The target was a histidine phosphatase family protein from Bacillus cereus. Its site was a largely helical surface, where tryptophan, valine and methionine side chains formed a hydrophobic patch bordered by lysines and glutamates.

The target had this sequence: MNNIEEDMNTTYKNKDNIVTLYVTRHGKTILNTNKRVQGWADSPLVEKGVEIAKGLGNGLQDIPFVDAYSSDSGRAIETAHLVLKYSGQPKLKLEQRKDLRELNFGIFEGDTVENMWEAIKKVAGVKEVTELMNFSMKEIMNFIVKADSTKQAENWDVFSTRIKKEIDKISEDVAQNGGGDVLVVTHGLMITTLVEMIDSSKAKLGVKNASVTKIVYQGGEYKIESVGDMSYAEKGSEIVKS

The starting design was a 69-residue minibinder: MDEELLEKLKEIFREAFYFFQLFVPDNFANELADFVIRKYIKDPELQKKVRKEFKKLAKEVLEEFKKEQ

The predicted pose of the binder on its target:
């Protein structure tokens, strides 16, 4: 008899619980500055990247996060710690998740972005890099995989599947525990792929470092509220300077 | 001319410009502008009309990019 009452209470609780994901791209890094491919390869935040992460934290002070997640990449972890500290929430435990990592670019990790685009151009059989805009991100990722002799690069299906699995797990866990606002610190292509998976009409080619993409989860469904919003970091950076 | 469409195309140009993250010679910005125009505008006369706008945009974005580097 308690199982029936418990099931109804659980179902009622989950139905009402809203999860708002505050998904941010880590601060600017050395490899970003040097225009080098940075997927599973990692580098530290540069000084400007640290400062904007502090500003982002200040801009998020009014949001009491119930949970915080990042990829296990050092640049995401460092950004998450700065955001939590400067949002006044330094004691909130950070959960590091491998499946929140950026795309694995295989042999191109640490190579120049230009060399990667030239290799993709060659595999795609186009004359100019601009012609790659005629392909979907799924097709671009397939070209990367084709050019990758290490066989470590991820195609769209591998990448999107691990992203969905991890975001669903986070959203479902938070909803089961009462819902609320969640910090997720991750990477550029991870965010744009997630947005495209939820609502392709809102997809962007990229998002800026320390931008916030706000996604609402309720009842097994996601809704994009905003993509690549810089207002939190901009507002918070003004506070630091005054 | 449809100002909403023009502003959308300018946004696409800016996103693509920063997405490719190349060392940015002046000719890449102009090549990208020409590509965006030809991709989304099929009428050659309209293409000519918007080229001045995109030349200006390409110059502005290149200046911004150089300042950020």
């Amino acid at each position: 008899m308690n199982n029936i009452e418990e099931d109804m209470n659980t179902t009622y609780k989950n139905k009402d619980n809203i999860v708002t994901l505050y998904v941010t791209r880590h601060g600017k890094t050395i490899l970003n500055t040097n225009k080098r491919v940075q997927g599973w390869a990692d580098s530290p935040l540069v000084e400007k990247g640290v400062e904007i992460a502090k500003g982002l934290g200040n801009g998020l002070q009014d949001i009491p996060f119930v949970d915080a997640y990042s990829s296990d990449s050092g640049r995401a972890i460092e950004t998450a710690h700065l955001v939590l500290k400067y949002s006044g929430q330094p004691k909130l435990k950070l959960e590091q998740r491998k499946d929140l990592r950026e795309l694995n670019f295989g042999i191109f990790e640490g190579d120049t972005v230009e060399n990667m685009w030239e290799a993709i151009k060659k595999v795609a059989g186009v004359k100019e890099v601009t012609e790659l805009m005629n392909f979907s991100m799924k097709e671009i990722m397939n070209f990367i995989v084709k050019a990758d002799s290490t066989k470590q690069a991820e195609n769209w299906d591998v990448f999107s599947t691990r992203i969905k699995k991890e975001i669903d797990k986070i959203s479902e866990d938070v909803a089961q525990n009462g819902g609320g606002d969640v910090l997720v610190v991750t990477h550029g292509l991870m965010i744009t792929t997630l947005v495209e998976m939820i609502d392709s009409s809102k997809a962007k080619l990229g998002v800026k470092n320390a931008s916030v993409t706000k996604i609402v989860y309720q009842g097994g469904e996601y809704k994009i509220e905003s993509v690549g919003d810089m207002s939190y970091a901009e507002k918070g950076s003004e506070i630091v300077k005054s | 001319m449809d100002e909403e469409l023009l502003e959308k195309l300018k946004e696409i140009f800016r996103e693509a410009f920063y997405f490719f993250q190349l060392f940015v010679p002046d000719n890449f910005a102009n090549e990208l502008a020409d590509f965006v125009i030809r991709k989304y505008i099929k009428d050659p006369e309209l293409q000519k009309k918007v080229r001045k706008e995109f030349k200006k945009l390409a110059k502005e974005v290149l200046e911004e990019f150089k300042k950020e580097q």

The binder's first helix laid Ala16, Phe19 and Phe20 on the patch, while Glu11 and Glu15 formed salt bridges with target Lys204. Its second helix gathered Phe28, Leu32 and Phe35 around target Thr130, and its third reached target Lys35. Every structure and effect on binding I describe was computed, not measured.

The first mutant carried Phe20→Met, and my guess from the prediction was that it weakened binding. Phe20 had nestled among target Trp117, Val129, Leu132 and Met133, with a backbone hydrogen bond to Trp117. With methionine, the binder could not be placed reliably, suggesting that a flexible chain was a poor replacement for the flat ring.

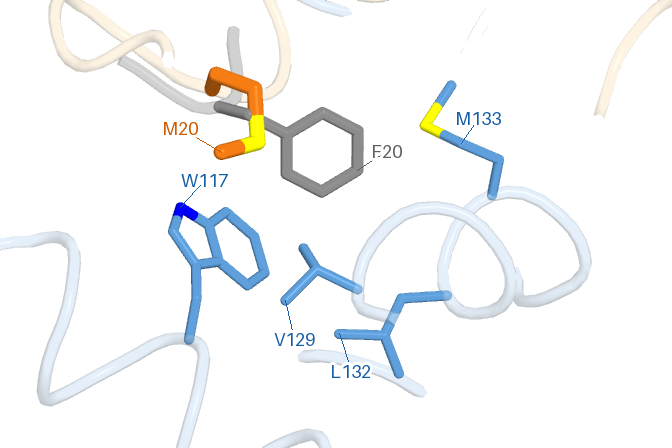
Phe20→Met is shown with the old side chain gray, the new one orange, and target Trp117, Val129, Leu132 and Met133 blue. Dashes in these pictures mark polar contacts in a single prediction; some don't hold up in repeat predictions, and the text doesn't count them.

Against the target, the Phe20→Trp form was predicted to perform worse than the starting design. Tryptophan kept the position aromatic, but no dependable complex emerged. Its larger double ring may not have fitted the space between target Trp117 and Met133.

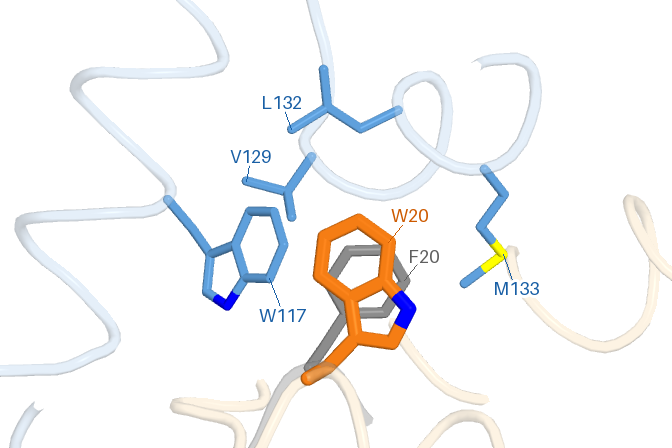
Phe20→Trp is shown among target Trp117, Val129, Leu132 and Met133.

Next came Phe23→Gly, and the computed verdict was beneficial. Phe23, in the loop after the first helix, had only grazed target Glu114, and glycine only grazed target Lys35, so the contacts did not explain the gain. Perhaps shedding a bulky, little-used ring let the loop settle more easily. This became the best design so far.

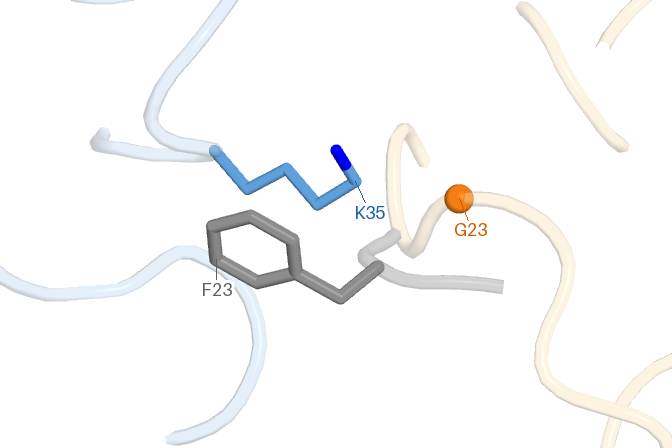
Phe23→Gly is shown near target Lys35, with the old binder laid onto the new pose.

The modelled effect of adding Gln21→Gly, Pro25→Ser and Glu31→Lys was improved target engagement. In the loop, Gln21 had brushed target Arg25, Asn32, Lys35 and Val113, and glycine brushed only the last two. Position 25 made no lasting contact in either form. On the second helix, Glu31 had sat near the similarly charged target Glu128, whereas lysine formed a salt bridge with it. Turning repulsion into attraction was a plausible reason, but no mutant isolated it. All three substitutions were carried forward.

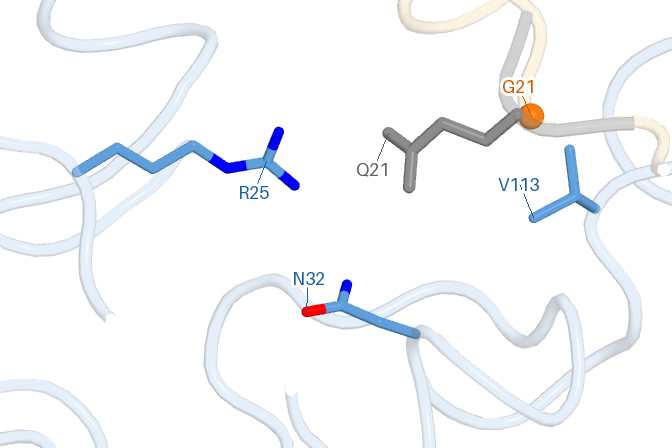
Gln21→Gly is shown with target Arg25, Asn32 and Val113.

The binder with Glu15→Trp, Phe20→Trp and Gly23→Glu was a far weaker predicted hit than the best design so far. Glu15 had rested against target Lys204 and Leu205, hydrogen bonding to the latter's backbone, Phe20 had occupied the patch, and Gly23 had skimmed target Lys35. The mutant had no trustworthy placement. Tryptophan at 20 had already hurt alone, but the blame here could not be divided.

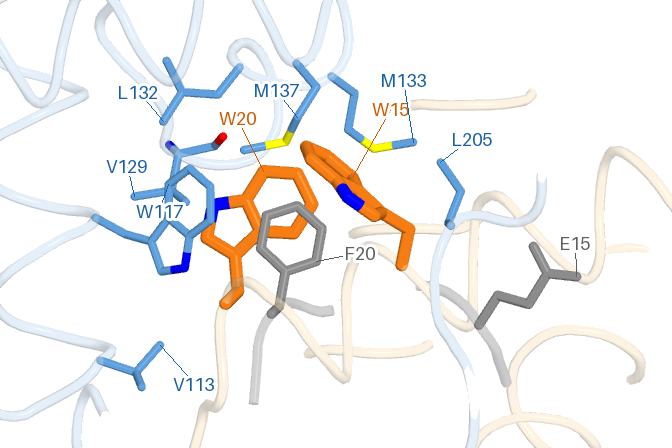
Phe20→Trp and Glu15→Trp are shown with target residues including Trp117, Met133, Met137 and Leu205.

Glu15→Pro, within the binder's first helix, was predicted to disfavor binding strongly. The modelled complex became uncertain. Proline has no carboxylate to accept a hydrogen bond from the backbone of target Leu205, and it also tends to break helices, so either effect could have been responsible.

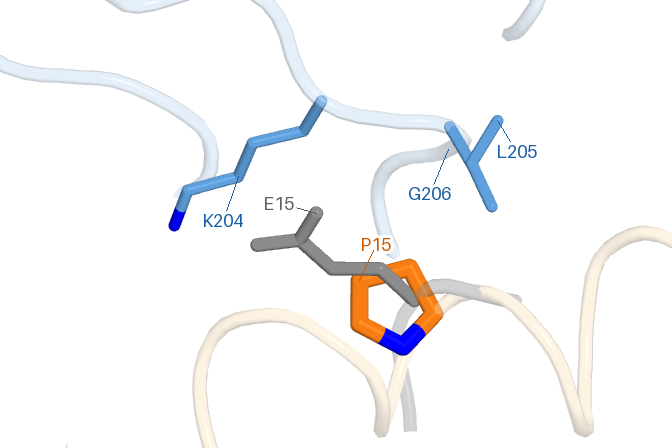
Glu15→Pro is shown beside target Lys204, Leu205 and Gly206.

For Phe65→Tyr, my guess from the prediction was stronger binding. On the third helix, Phe65 had leaned against target Lys35. Tyrosine kept that contact and added a hydrogen bond to the lysine, presumably through its hydroxyl. That apparently outweighed the loss of packing between binder Tyr18 and target Lys208, and between binder Leu22 and target Val113. This mutant became the best design so far.

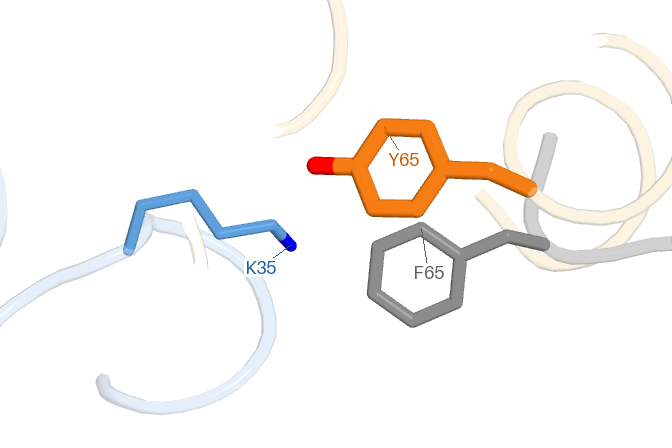
Phe65→Tyr is shown with target Lys35.

The Glu64→Lys form was expected to perform about on a par with that design. Glu64, also on the third helix, had no consistent partner, and the lysine came near target Lys208. Like charges seemed to cost little there, perhaps because both flexible side chains could turn toward water. The substitution was not kept.

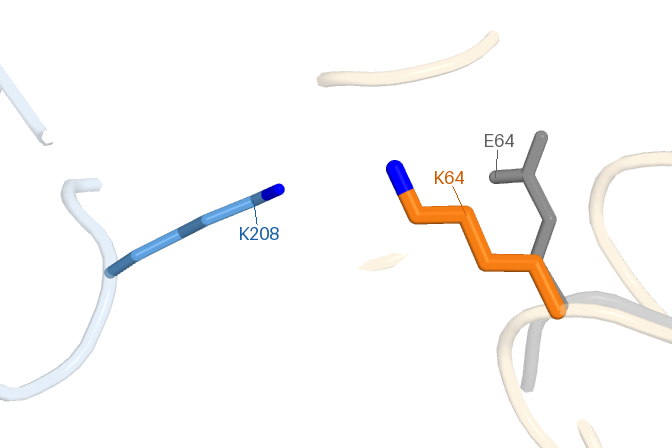
Glu64→Lys is shown near target Lys208.

For Phe20→Glu, the computed verdict was severely detrimental. Where the ring had lain against target Trp117, Val129, Leu132 and Met133, no convincing arrangement remained. The likely problem was the cost of stripping water from a charged group to bury it among hydrophobic side chains.

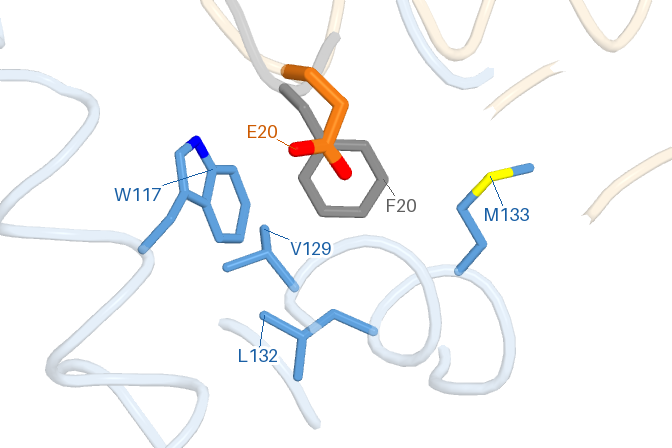
Phe20→Glu is shown among target Trp117, Val129, Leu132 and Met133.

The modelled effect of Glu15→Lys was greatly reduced engagement. The lysine only skimmed target Leu205, giving up glutamate's hydrogen bond to that backbone and its packing on target Lys204. Binder Glu68 also lost its backbone hydrogen bond with target Lys28. I inferred that this spot suited a hydrogen bond acceptor, and that a positive charge beside Lys204 was unwelcome.

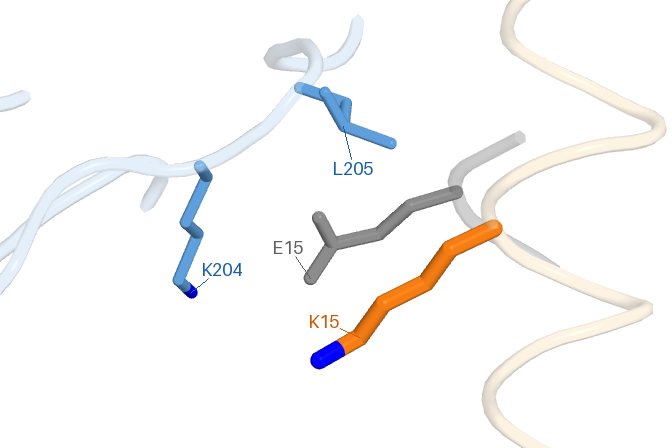
Glu15→Lys is shown beside target Lys204 and Leu205.

The binder with Phe20→Met, now made on the best design so far, was a weaker predicted hit. This time the contacts could be read. Methionine kept the backbone hydrogen bond and the packing on target Trp117, Val129 and Met133, but missed Leu132. Binder Phe19 gained contact with target Met133, apparently too little to compensate.

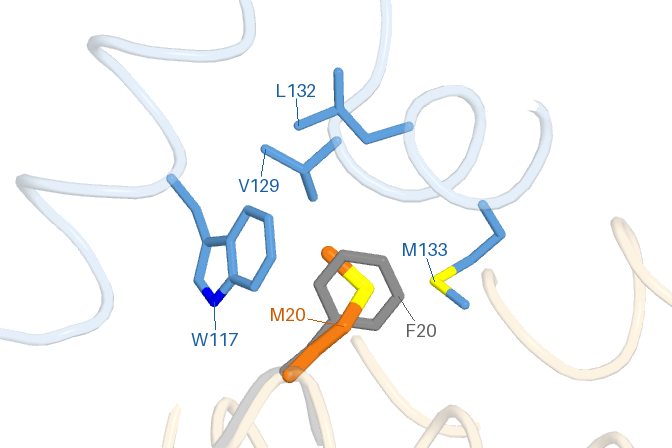
Phe20→Met is shown with target Trp117, Val129, Leu132 and Met133.

Together, Phe20→Met, Lys39→Phe and Glu68→Lys were predicted to disfavor binding heavily. Besides replacing the ring on the patch, they altered two polar sites: second-helix Lys39 had hydrogen bonded to target Asn134, which a phenylalanine side chain cannot do, and third-helix Glu68 had made the backbone bond with target Lys28. No reliable structure resulted, and the separate costs were unknown.

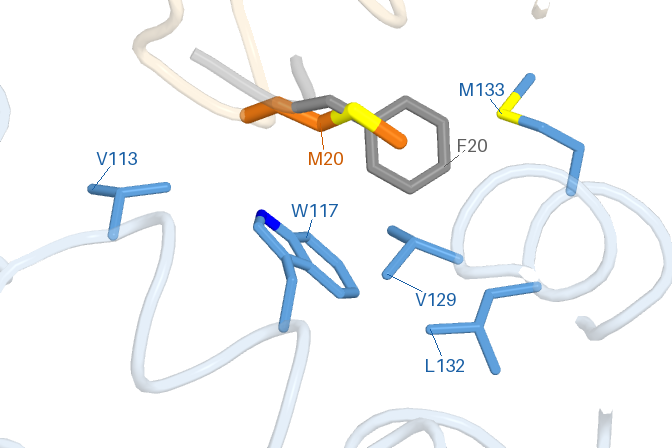
Phe20→Met is shown with target Val113, Trp117, Val129, Leu132 and Met133.

With Phe20→Leu, my guess from the prediction was weaker binding. Like methionine, leucine held the backbone hydrogen bond and touched target Trp117, Val129 and Met133, but not Leu132. Binder Phe19 picked up target Met133 and Ile140 without rescuing the design. Hydrophobicity alone seemed insufficient without the phenyl ring's shape and reach.

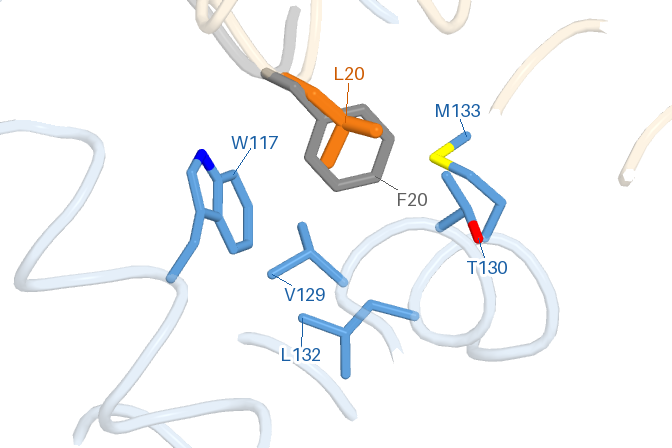
Phe20→Leu is shown among target Trp117, Val129, Thr130, Leu132 and Met133.

The form with Ala16→Val, Phe28→Tyr and Glu68→Asn was expected to perform far worse than the best design so far. The original residues had met target Met133, Thr130 and Lys28, respectively, and the mutant's placement was too uncertain to read. Branched valine might have crowded Met133 or strained the first helix, but the other substitutions could equally have contributed.

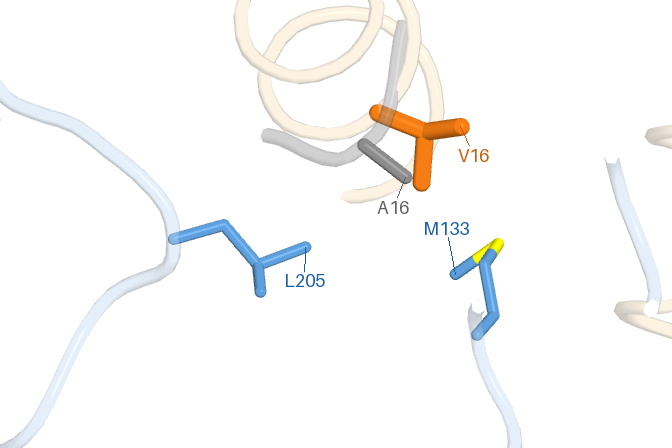
Ala16→Val is shown with target Met133 and Leu205.

For Phe19→Met, Lys31→Arg and Leu32→Gln, the computed verdict was highly detrimental. Phe19 had spanned target Trp117, Met137 and Leu205, Lys31 had paired with target Glu128, and Leu32 had covered target Thr130. No credible complex remained. Since arginine preserved the charge, I suspected the lost ring or the more polar glutamine, though neither was tested alone.

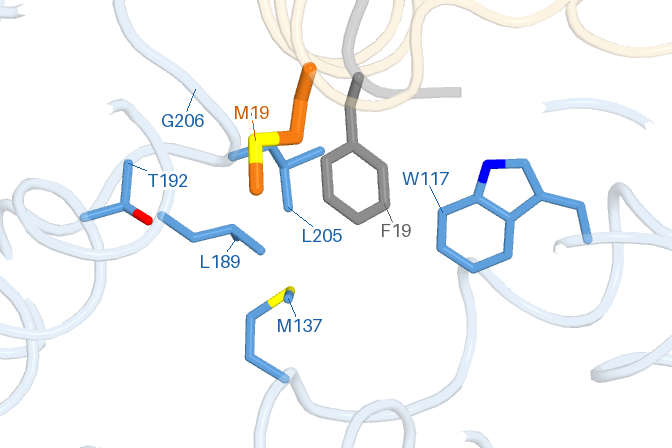
Phe19→Met is shown with target residues including Trp117, Met137, Leu189 and Leu205.

The modelled effect of Ala16→Leu was sharply reduced engagement. Alanine had touched target Met133, and leucine reached target Leu205 as well. Yet its neighbors shifted: binder Phe19 gained target Met133, Phe20 traded target Leu132 for Thr130, and Phe35 lost target Glu131. The larger side chain probably acted as a wedge, gaining contact at the expense of the surrounding fit.

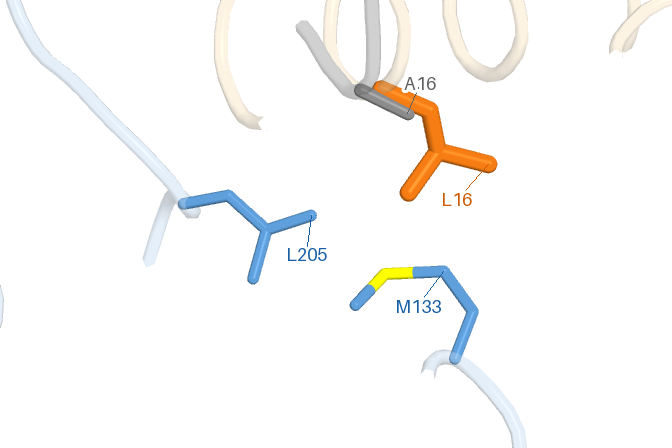
Ala16→Leu is shown with target Met133 and Leu205.

The best design overall was therefore the one combining Gln21→Gly, Phe23→Gly, Pro25→Ser, Glu31→Lys and Phe65→Tyr. It was predicted to bind far better than the start, with a confidently modelled interface.

Its sequence was: MDEELLEKLKEIFREAFYFFGLGVSDNFANKLADFVIRKYIKDPELQKKVRKEFKKLAKEVLEEYKKEQ

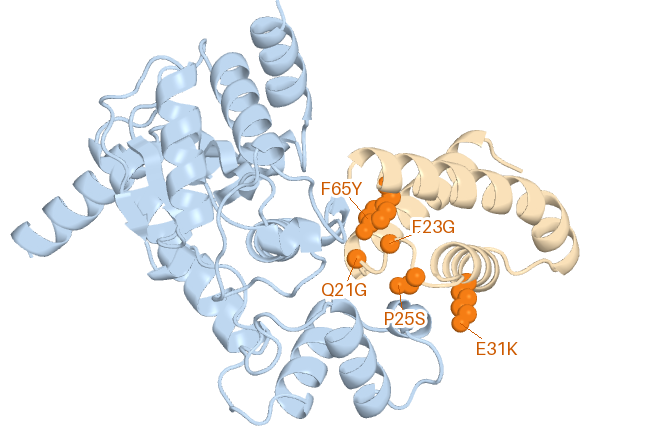
The final complex is shown with the target pale blue, the binder pale orange, and side chains that differ from the start as orange spheres.

So what did this target want from a binder? The predictions favored a closely fitted first helix on the hydrophobic patch. Binder position 20 preferred phenylalanine, reaching from target Trp117 to Leu132, over methionine, leucine, tryptophan and especially glutamate. Position 16 favored a small alanine against target Met133, and position 15 a glutamate able to hydrogen bond to the backbone of target Leu205. Binder Phe19, Phe28, Leu32 and Phe35 supplied further packing, and Lys39 and Glu68 hydrogen bonds, although none was varied alone.

The predicted gains lay around that core: glycine at loop position 23, tyrosine at 65 to both pack on and hydrogen bond to target Lys35, and, as a group, Gly21, Ser25 and a Lys31 facing target Glu128. What the predictions advised against was bulk at 16, proline or lysine at 15, and any of the tested replacements for the ring at 20.